# Fitting a helical minibinder to a glutamine amidotransferase domain

How does a small helical protein cover a surface where greasy side chains, exposed backbone and positive charges lie side by side? Nonpolar groups need shelter from water, while polar groups need new partners when water is displaced. This site on a glutamine amidotransferase domain-containing protein from Candidatus Verstraetearchaeota poses that problem to a 64-residue minibinder.

Target sequence: MEIPVIFLGGQYNHLIVRALKEIGVSSRLVLPQAAMDAVKGANGLIMGGGPYSVNDGLARFGALPEIVESAGFPILGICLSHQLIGKILGGEVVKGRRPEYGRTVIRVIDEDDILAGVGSEFVAWASHNDEVVRTGRERFTVLAESEFCGVEALRAEGREVYGVQFHPEVAETPVGKQILKNFAGICKS

Starting binder: SKEFEKYKAEVEAEVNKKLFKEMKDNEGSIKQQEKFLDKFEEAFDMHDNAKTDDDLDEILRFIQ

Structure prediction before any mutation:
Amino acid sequence: MEIPVIFLGGQYNHLIVRALKEIGVSSRLVLPQAAMDAVKGANGLIMGGGPYSVNDGLARFGALPEIVESAGFPILGICLSHQLIGKILGGEVVKGRRPEYGRTVIRVIDEDDILAGVGSEFVAWASHNDEVVRTGRERFTVLAESEFCGVEALRAEGREVYGVQFHPEVAETPVGKQILKNFAGICKS
Amino acid sequence: SKEFEKYKAEVEAEVNKKLFKEMKDNEGSIKQQEKFLDKFEEAFDMHDNAKTDDDLDEILRFIQ
């Protein structure tokens, strides 16, 4: 099984590949410009975090918007990529009322899919200034929230396309490996 | 030790910084960017397995 990881310049992207290797999943870092080729024959895709804003233009994401819109395989977007997915699915990305940096409590709304077995609440590592907000026209459901961020996790309607605003790939998110393992399990089916 | 873990974190930060610099310096060449990404992925694997200061020093030489 292969799940490439799109490198978008974040400091934690390599930890995603490490976590996948630890659970026996083949993975590597891939530039956004090479994503269309990398997903041929892949079982799923993870898109990493980075220092950009989705509101400064989408050119740096290459074909990722098209892949998110049309892929027949599961996708997980982390942090920046969660925001990209949210925007593509009709949400809005805005500067949050308060930046989340460090430990934050995530309240689970739907403990299924990528959040299966994580419990009703957990601590996660956050490092973001922007957040996804609902517009009433969005094509996603909200799986989790925090005190200051209403969309901590999302799922595209009718598809296995997910986003998380926090970082499951770091040790400061203890249930993060379970989340990545749940996603890999979805990719197997 | 605490000193080893601090140095290990500093080396990881330097690998990230150098990778980001190489990606920016090579924006005009996807082939060169892919080459550096592969190299730095190897550096991260070395970092995951590092047990000693000498291992960490080797990483810094590798990314030069």
């Amino acid at each position: 099984m292969e799940i490439p990881v799109i490198f978008l310049g974040g400091q934690y992207n390599h930890l995603i590949v490490r976590a996948l290797k630890e659970i026996g999943v083949s993975s590597r870092l891939v530039l956004p410009q090479a994503a269309m080729d990398a997903v041929k024959g892949a079982n799923g895709l993870i898109m990493g975090g980075g220092p950009y804003s989705v509101n400064d233009g989408l050119a740096r994401f290459g074909a990722l918007p098209e892949i998110v819109e049309s892929a027949g395989f599961p996708i997980l977007g982390i942090c920046l990529s969660h925001q990209l997915i949210g925007k593509i699915l009709g949400g809005e990305v805005v500067k949050g009322r308060r930046p989340e940096y460090g430990r934050t409590v995530i309240r689970v709304i739907d403990e299924d899919d990528i959040l299966a077995g994580v419990g009703s609440e957990f601590v996660a590592w956050a490092s973001h200034n922007d957040e996804v907000v609902r517009t009433g026209r969005e094509r996603f459901t909200v799986l989790a929230e925090s005190e200051f961020c209403g969309v901590e996790a999302l799922r595209a309607e009718g598809r296995e396309v997910y986003g998380v605003q926090f970082h499951p790939e770091v040790a400061e998110t203890p249930v993060g490996k379970q989340i990545l393992k749940n996603f890999a399990g979805i990719c197997k089916s | 030790s605490k000193e080893f873990e601090k140095y290990k974190a500093e080396v990881e930060a330097e690998v990230n910084k150098k990778l980001f610099k190489e990606m920016k310096d090579n924006e005009g060449s996807i082939k060169q960017q892919e080459k550096f990404l592969d190299k730095f992925e190897e550096a991260f694997d070395m970092h995951d397995n590092a047990k000693t200061d000498d291992d960490l020093d080797e990483i810094l030489r590798f990314i030069q």

Every structure and outcome here is a computed prediction, and none rests on a binding measurement. Each design mutates the current lead, the best binder so far, and is compared with it.

## 1. What does L37→M do?

Binder L37, on helix 2, rests against target F7, L29, V30 and L31. With methionine there, the design ranks about the same, and the start remains the current lead. M37 touches only target L29, which suggests that a flexible nonpolar chain can serve without reproducing all of leucine's contacts.

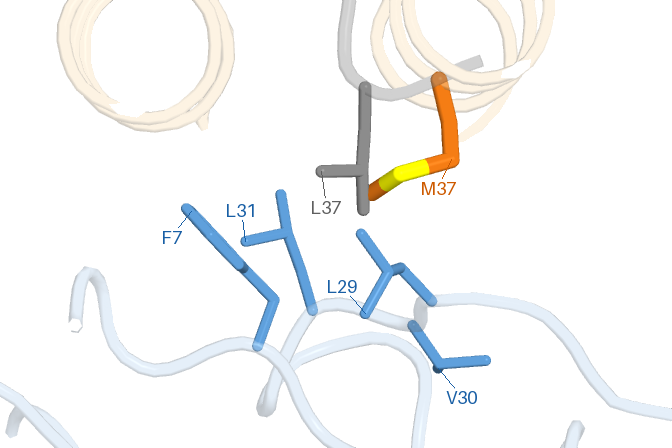
L37→M, with the old side chain in gray, the new one in orange, and target F7, L29, V30 and L31 in blue. The close-ups each come from a single predicted structure, whose polar contacts are dashed; a bond that most other predictions lack is treated as absent in the text.

## 2. How does F20→E/I30→K/L37→E/D48→N fare?

Binder F20, on helix 1, covers target G9 and P51. On helix 2, I30 meets target Q33, L37 occupies the nonpolar patch, and D48 forms a salt bridge with target R18. The design ranks worse and is dropped. It has no reliable placement on the target, plausibly because burying charges where nonpolar groups sat is costly.

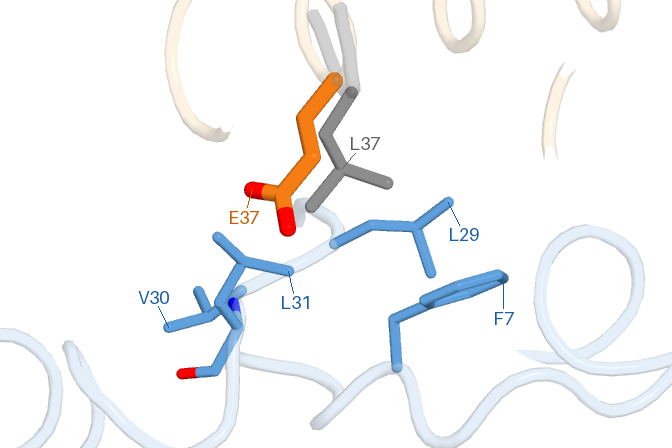
L37→E, overlaid on the earlier design's pose, with target F7, L29, V30 and L31.

## 3. What follows from L37→V/E41→D?

One helical turn from L37, binder E41 lies against target R28 and L29 and hydrogen-bonds to the L29 backbone. Shortening both binder side chains ranks worse, so the current lead stays. The new contacts are uncertain. Each residue keeps its chemical character, so lost reach is a possible cause, as is valine's weaker preference for helices.

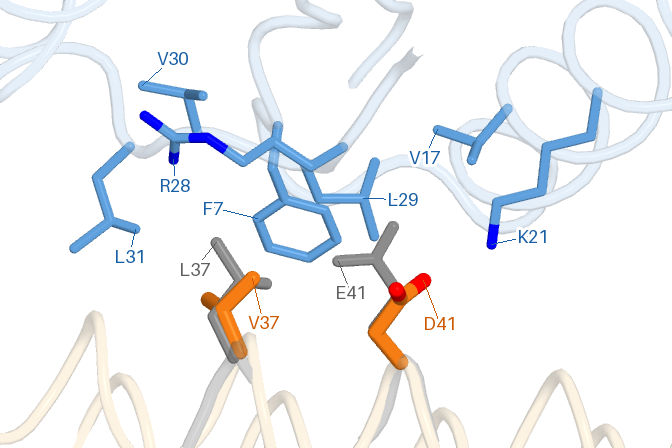
L37→V/E41→D, overlaid on the earlier design's pose, with target F7, R28, L29 and L31.

## 4. What happens with L19→K/D48→S?

Binder L19, on helix 1, touches target F7, while binder D48 pairs with target R18. This combination ranks worse and is set aside. The prediction settles on no clear arrangement. A charge at a nonpolar contact, the removal of a salt bridge, or both could be responsible.

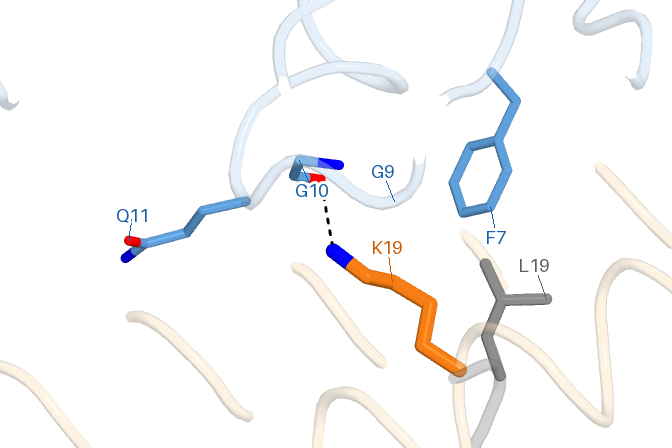
L19→K beside target F7, G9, G10 and Q11.

## 5. Where does L19→T/Q33→L/L37→M/F44→Y rank?

Binder L19 and L37 share target F7, binder Q33 leans on target L31, and binder F44 meets target H14. The design ranks worse and is not kept. Its position on the target is unresolved. Since L37→M alone is neutral, the cost probably comes from the other mutations or from their combination.

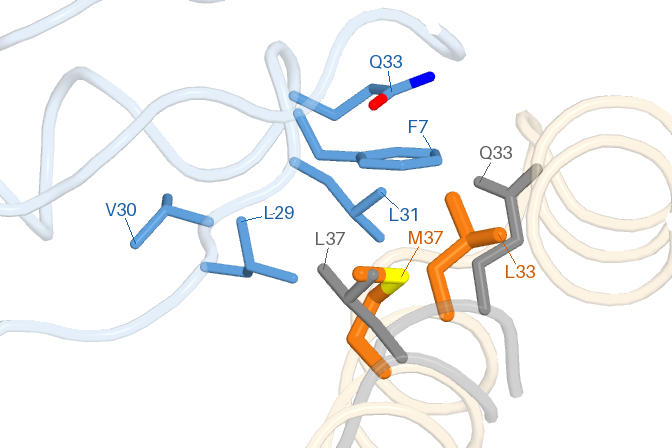
Q33→L/L37→M with target F7, L29, V30, L31 and Q33.

## 6. What comes of E34→I/E41→Q/F44→I/D48→L?

Along binder helix 2, E34 grazes target L31 and A34, E41 bonds to the target L29 backbone, F44 contacts target H14, and D48 pairs with target R18. The result ranks worse, leaving the current lead in place. No dependable complex emerges. Extra nonpolar surface seems not to offset the loss of the acids and the ring, though no single mutation can be blamed.

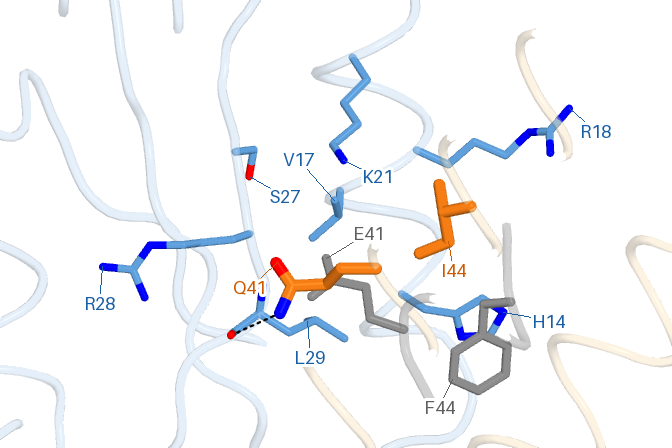
E41→Q/F44→I with target H14, R18, K21, R28 and L29.

## 7. What does E41→N do?

Binder E41 holds a negative charge beside target R28 and L29, bonding to the latter's backbone. With asparagine, the design ranks far better and becomes the current lead.

N41 keeps the same contacts, including the hydrogen bond. Elsewhere, binder F44 now reaches target L29, and binder H47 hydrogen-bonds to target R18. A short, neutral amide probably costs less to bury than a carboxylate and may let helix 2 settle closer.

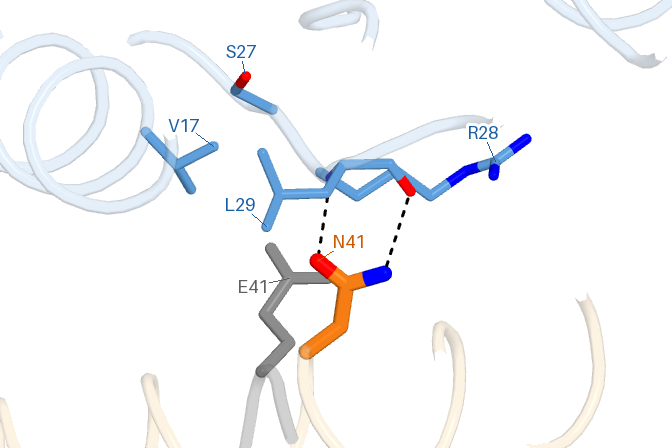
E41→N with target V17, S27, R28 and L29.

## 8. How does E12→Q/L37→W/N41→I/H47→D compare?

In the current lead, binder E12 on helix 1 hydrogen-bonds to target H14 and forms a salt bridge with target R18, which binder H47 also engages. L37 and N41 flank target L29. The design ranks far worse and is discarded. Its contacts cannot be assigned, but chemistry offers suspects: tryptophan is bulky, isoleucine's side chain cannot hydrogen-bond, and glutamine lacks the charge for a salt bridge.

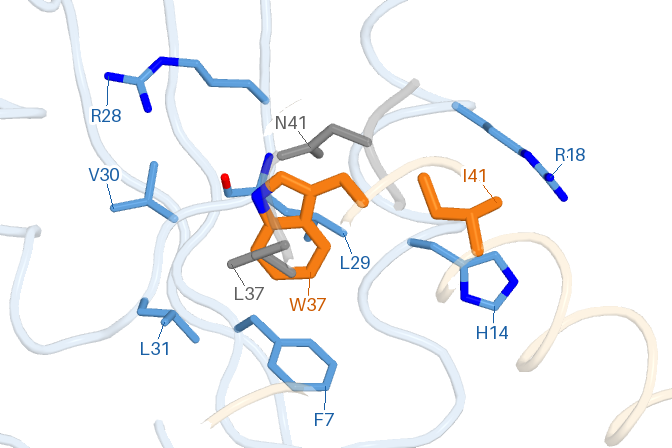
L37→W/N41→I with target F7, R28, L29, V30 and L31.

## 9. What is the effect of N41→Q?

Binder N41 touches target R28 and bonds to the backbone of target L29. Glutamine, one methylene longer, ranks worse, so asparagine stays. Q41 still touches L29 but loses both the hydrogen bond and the R28 contact, and binder F44 parts from L29. Neutrality alone seems insufficient: the amide apparently needs the placement that the shorter chain gives it.

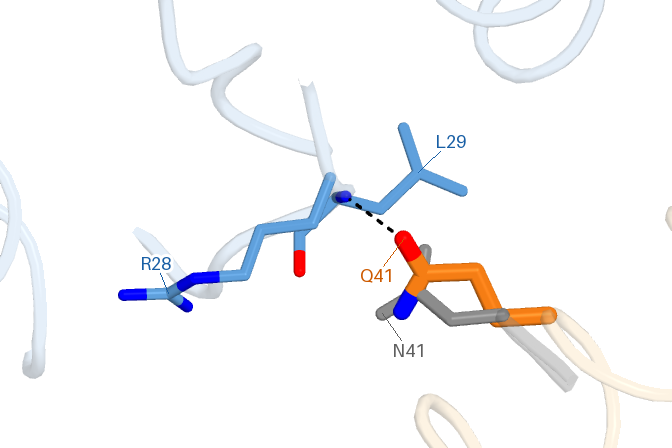
N41→Q beside target R28 and L29.

## 10. What happens with E34→A/F36→I?

On helix 2 of the current lead, E34 rests on target L31, while F36 has no lasting contact with the target. The design ranks better, and both mutations carry forward. Binder A34 only brushes L31 and I36 remains outside the interface, while binder N16 gains a hydrogen bond to target H14. The local contacts do not explain the improvement, which may reflect a shift in how the helices fit together.

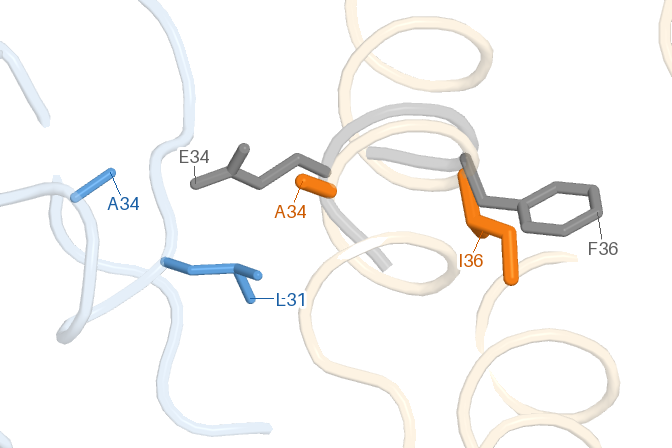
E34→A/F36→I with target L31 and A34.

## 11. How does E10→K/N16→V/F20→L/S29→N fare?

On binder helix 1, N16 bonds to target H14, and F20 now spreads over target F7, G9, G10 and Q11. Binder E10, on that helix, and S29, in a loop, make no consistent target contact. This set ranks better and takes over as the current lead.

V16 gives up the hydrogen bond and lies against target Q11, L20 meets target F7, G9 and Q11, and binder Q33 regains target L31. Compact aliphatic groups may suit this glycine-rich target loop, but the credit cannot be divided among the mutations.

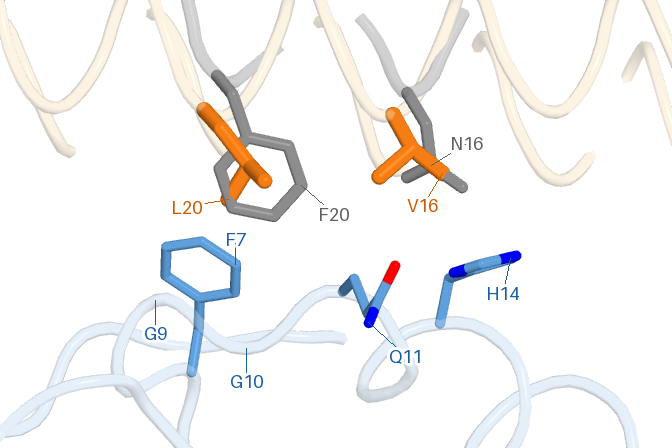
N16→V/F20→L with target F7, G9, G10, Q11 and H14.

## 12. What follows from F44→L?

The ring of binder F44 spans target H14 and L29. Leucine ranks worse, and phenylalanine is retained. L44 reaches only H14, and although binder V16 now also touches H14, binder H47 loses its bond to target R18. The ring's breadth likely helps seat this end of helix 2.

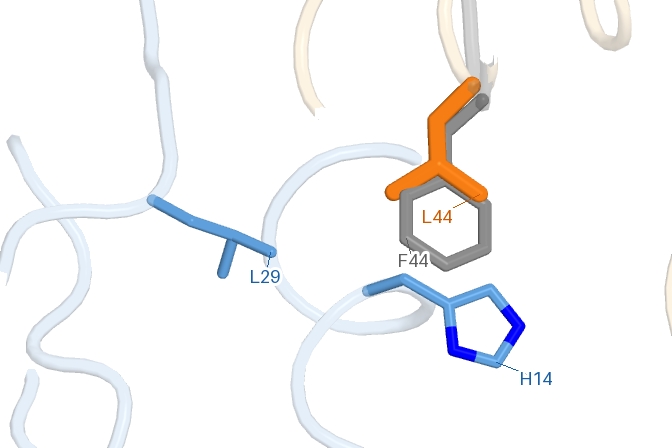
F44→L beside target H14 and L29.

## 13. Where does L20→S/M23→I/L37→Y/N41→F rank?

Binder L20, M23 and L37 gather around target F7, while N41 bonds to the target backbone. The design ranks far worse, and the current lead stands. No trustworthy bound structure results. The new rings may crowd the target around L29, and phenylalanine cannot supply asparagine's hydrogen bond.

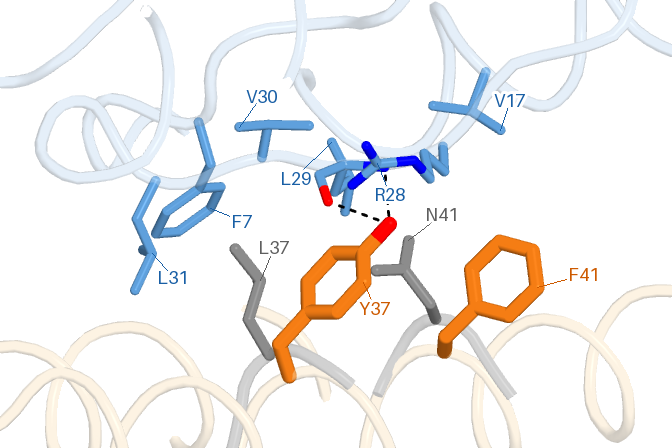
L37→Y/N41→F with target F7, R28, L29, V30 and L31.

## 14. What comes of E12→Y/L37→E/F44→Y/D45→V?

Binder E12 and D45 form salt bridges with target R18 and K21, respectively, while L37 and F44 both touch target L29. The combination ranks far worse and is left behind. How it would sit is unclear. It removes acids facing positive charges and puts one on the nonpolar patch, any of which could contribute.

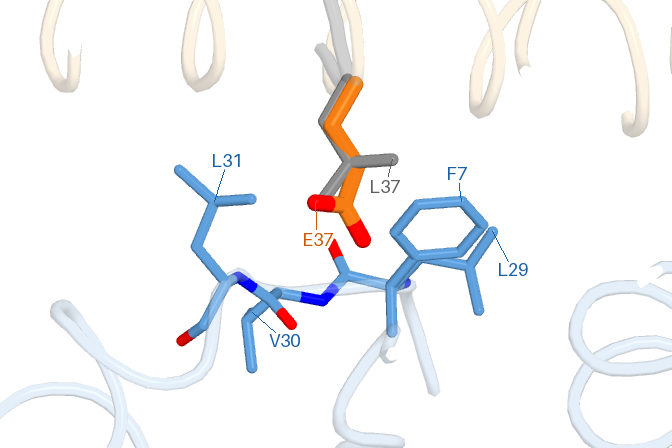
L37→E, overlaid on the earlier design's pose, near target F7, L29, V30 and L31.

## 15. What does L37→F do?

Binder L37 still nestles against target F7, L29, V30 and L31. With phenylalanine the design ranks far worse, so leucine stays. F37 touches the same residues, but binder M23, I30 and Q33 lose their respective contacts with target F7, Q33 and L31. The rigid ring probably props the surfaces apart, whereas the flexible methionine tested in the starting binder can adapt.

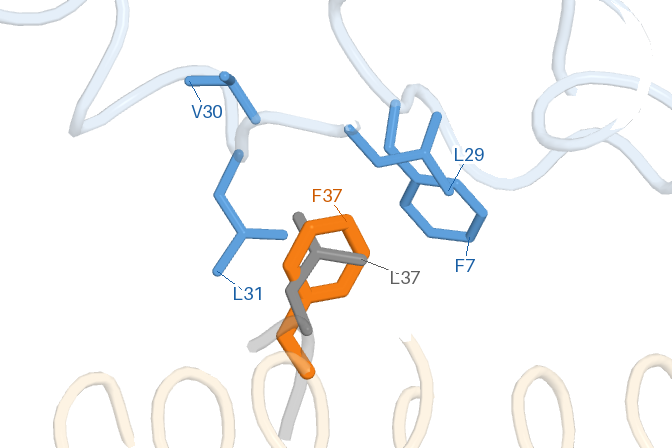
L37→F with target F7, L29, V30 and L31.

## What does this target want from a binder?

Design 11 is the overall best. It carries E10→K/N16→V/F20→L/S29→N/E34→A/F36→I/E41→N, ranks far better than the start, and has a confidently predicted interface.

Final binder: SKEFEKYKAKVEAEVVKKLLKEMKDNEGNIKQQAKILDKFNEAFDMHDNAKTDDDLDEILRFIQ

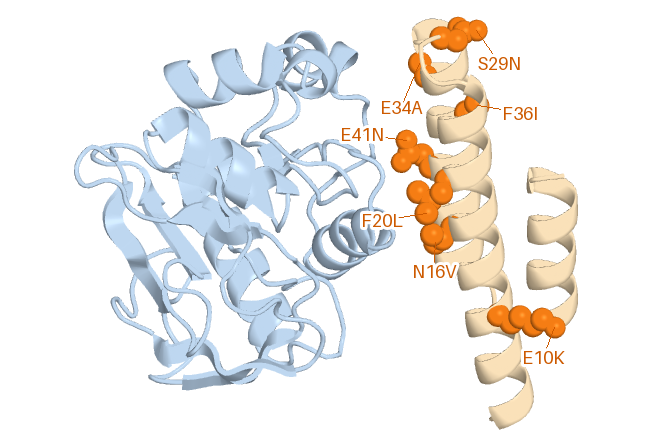
The final complex, with the target in pale blue, the binder in pale orange, and side chains that differ from the start as orange spheres.

The predictions speak most clearly about helix 2, where single mutations isolate the effects. They favor a medium-sized nonpolar chain such as leucine at binder position 37, asparagine at 41 to bond with the target L29 backbone, and phenylalanine at 44 to span target H14 and L29.

Around this core, the favored design sets nonpolar V16, L19, L20 and M23 against the target loop from F7 to Q11, while binder I30 and Q33 meet target Q33 and L31. Binder E12, D45, H47 and D48 provide acidic or hydrogen-bonding partners for target H14, R18 and K21. These positions change only in combinations, so their individual importance is less certain.

The predictions argue against phenylalanine at 37, the longer glutamate or glutamine at 41, and leucine at 44. More tentatively, they disfavor charges on the nonpolar patch and the removal of acids facing target R18 and K21.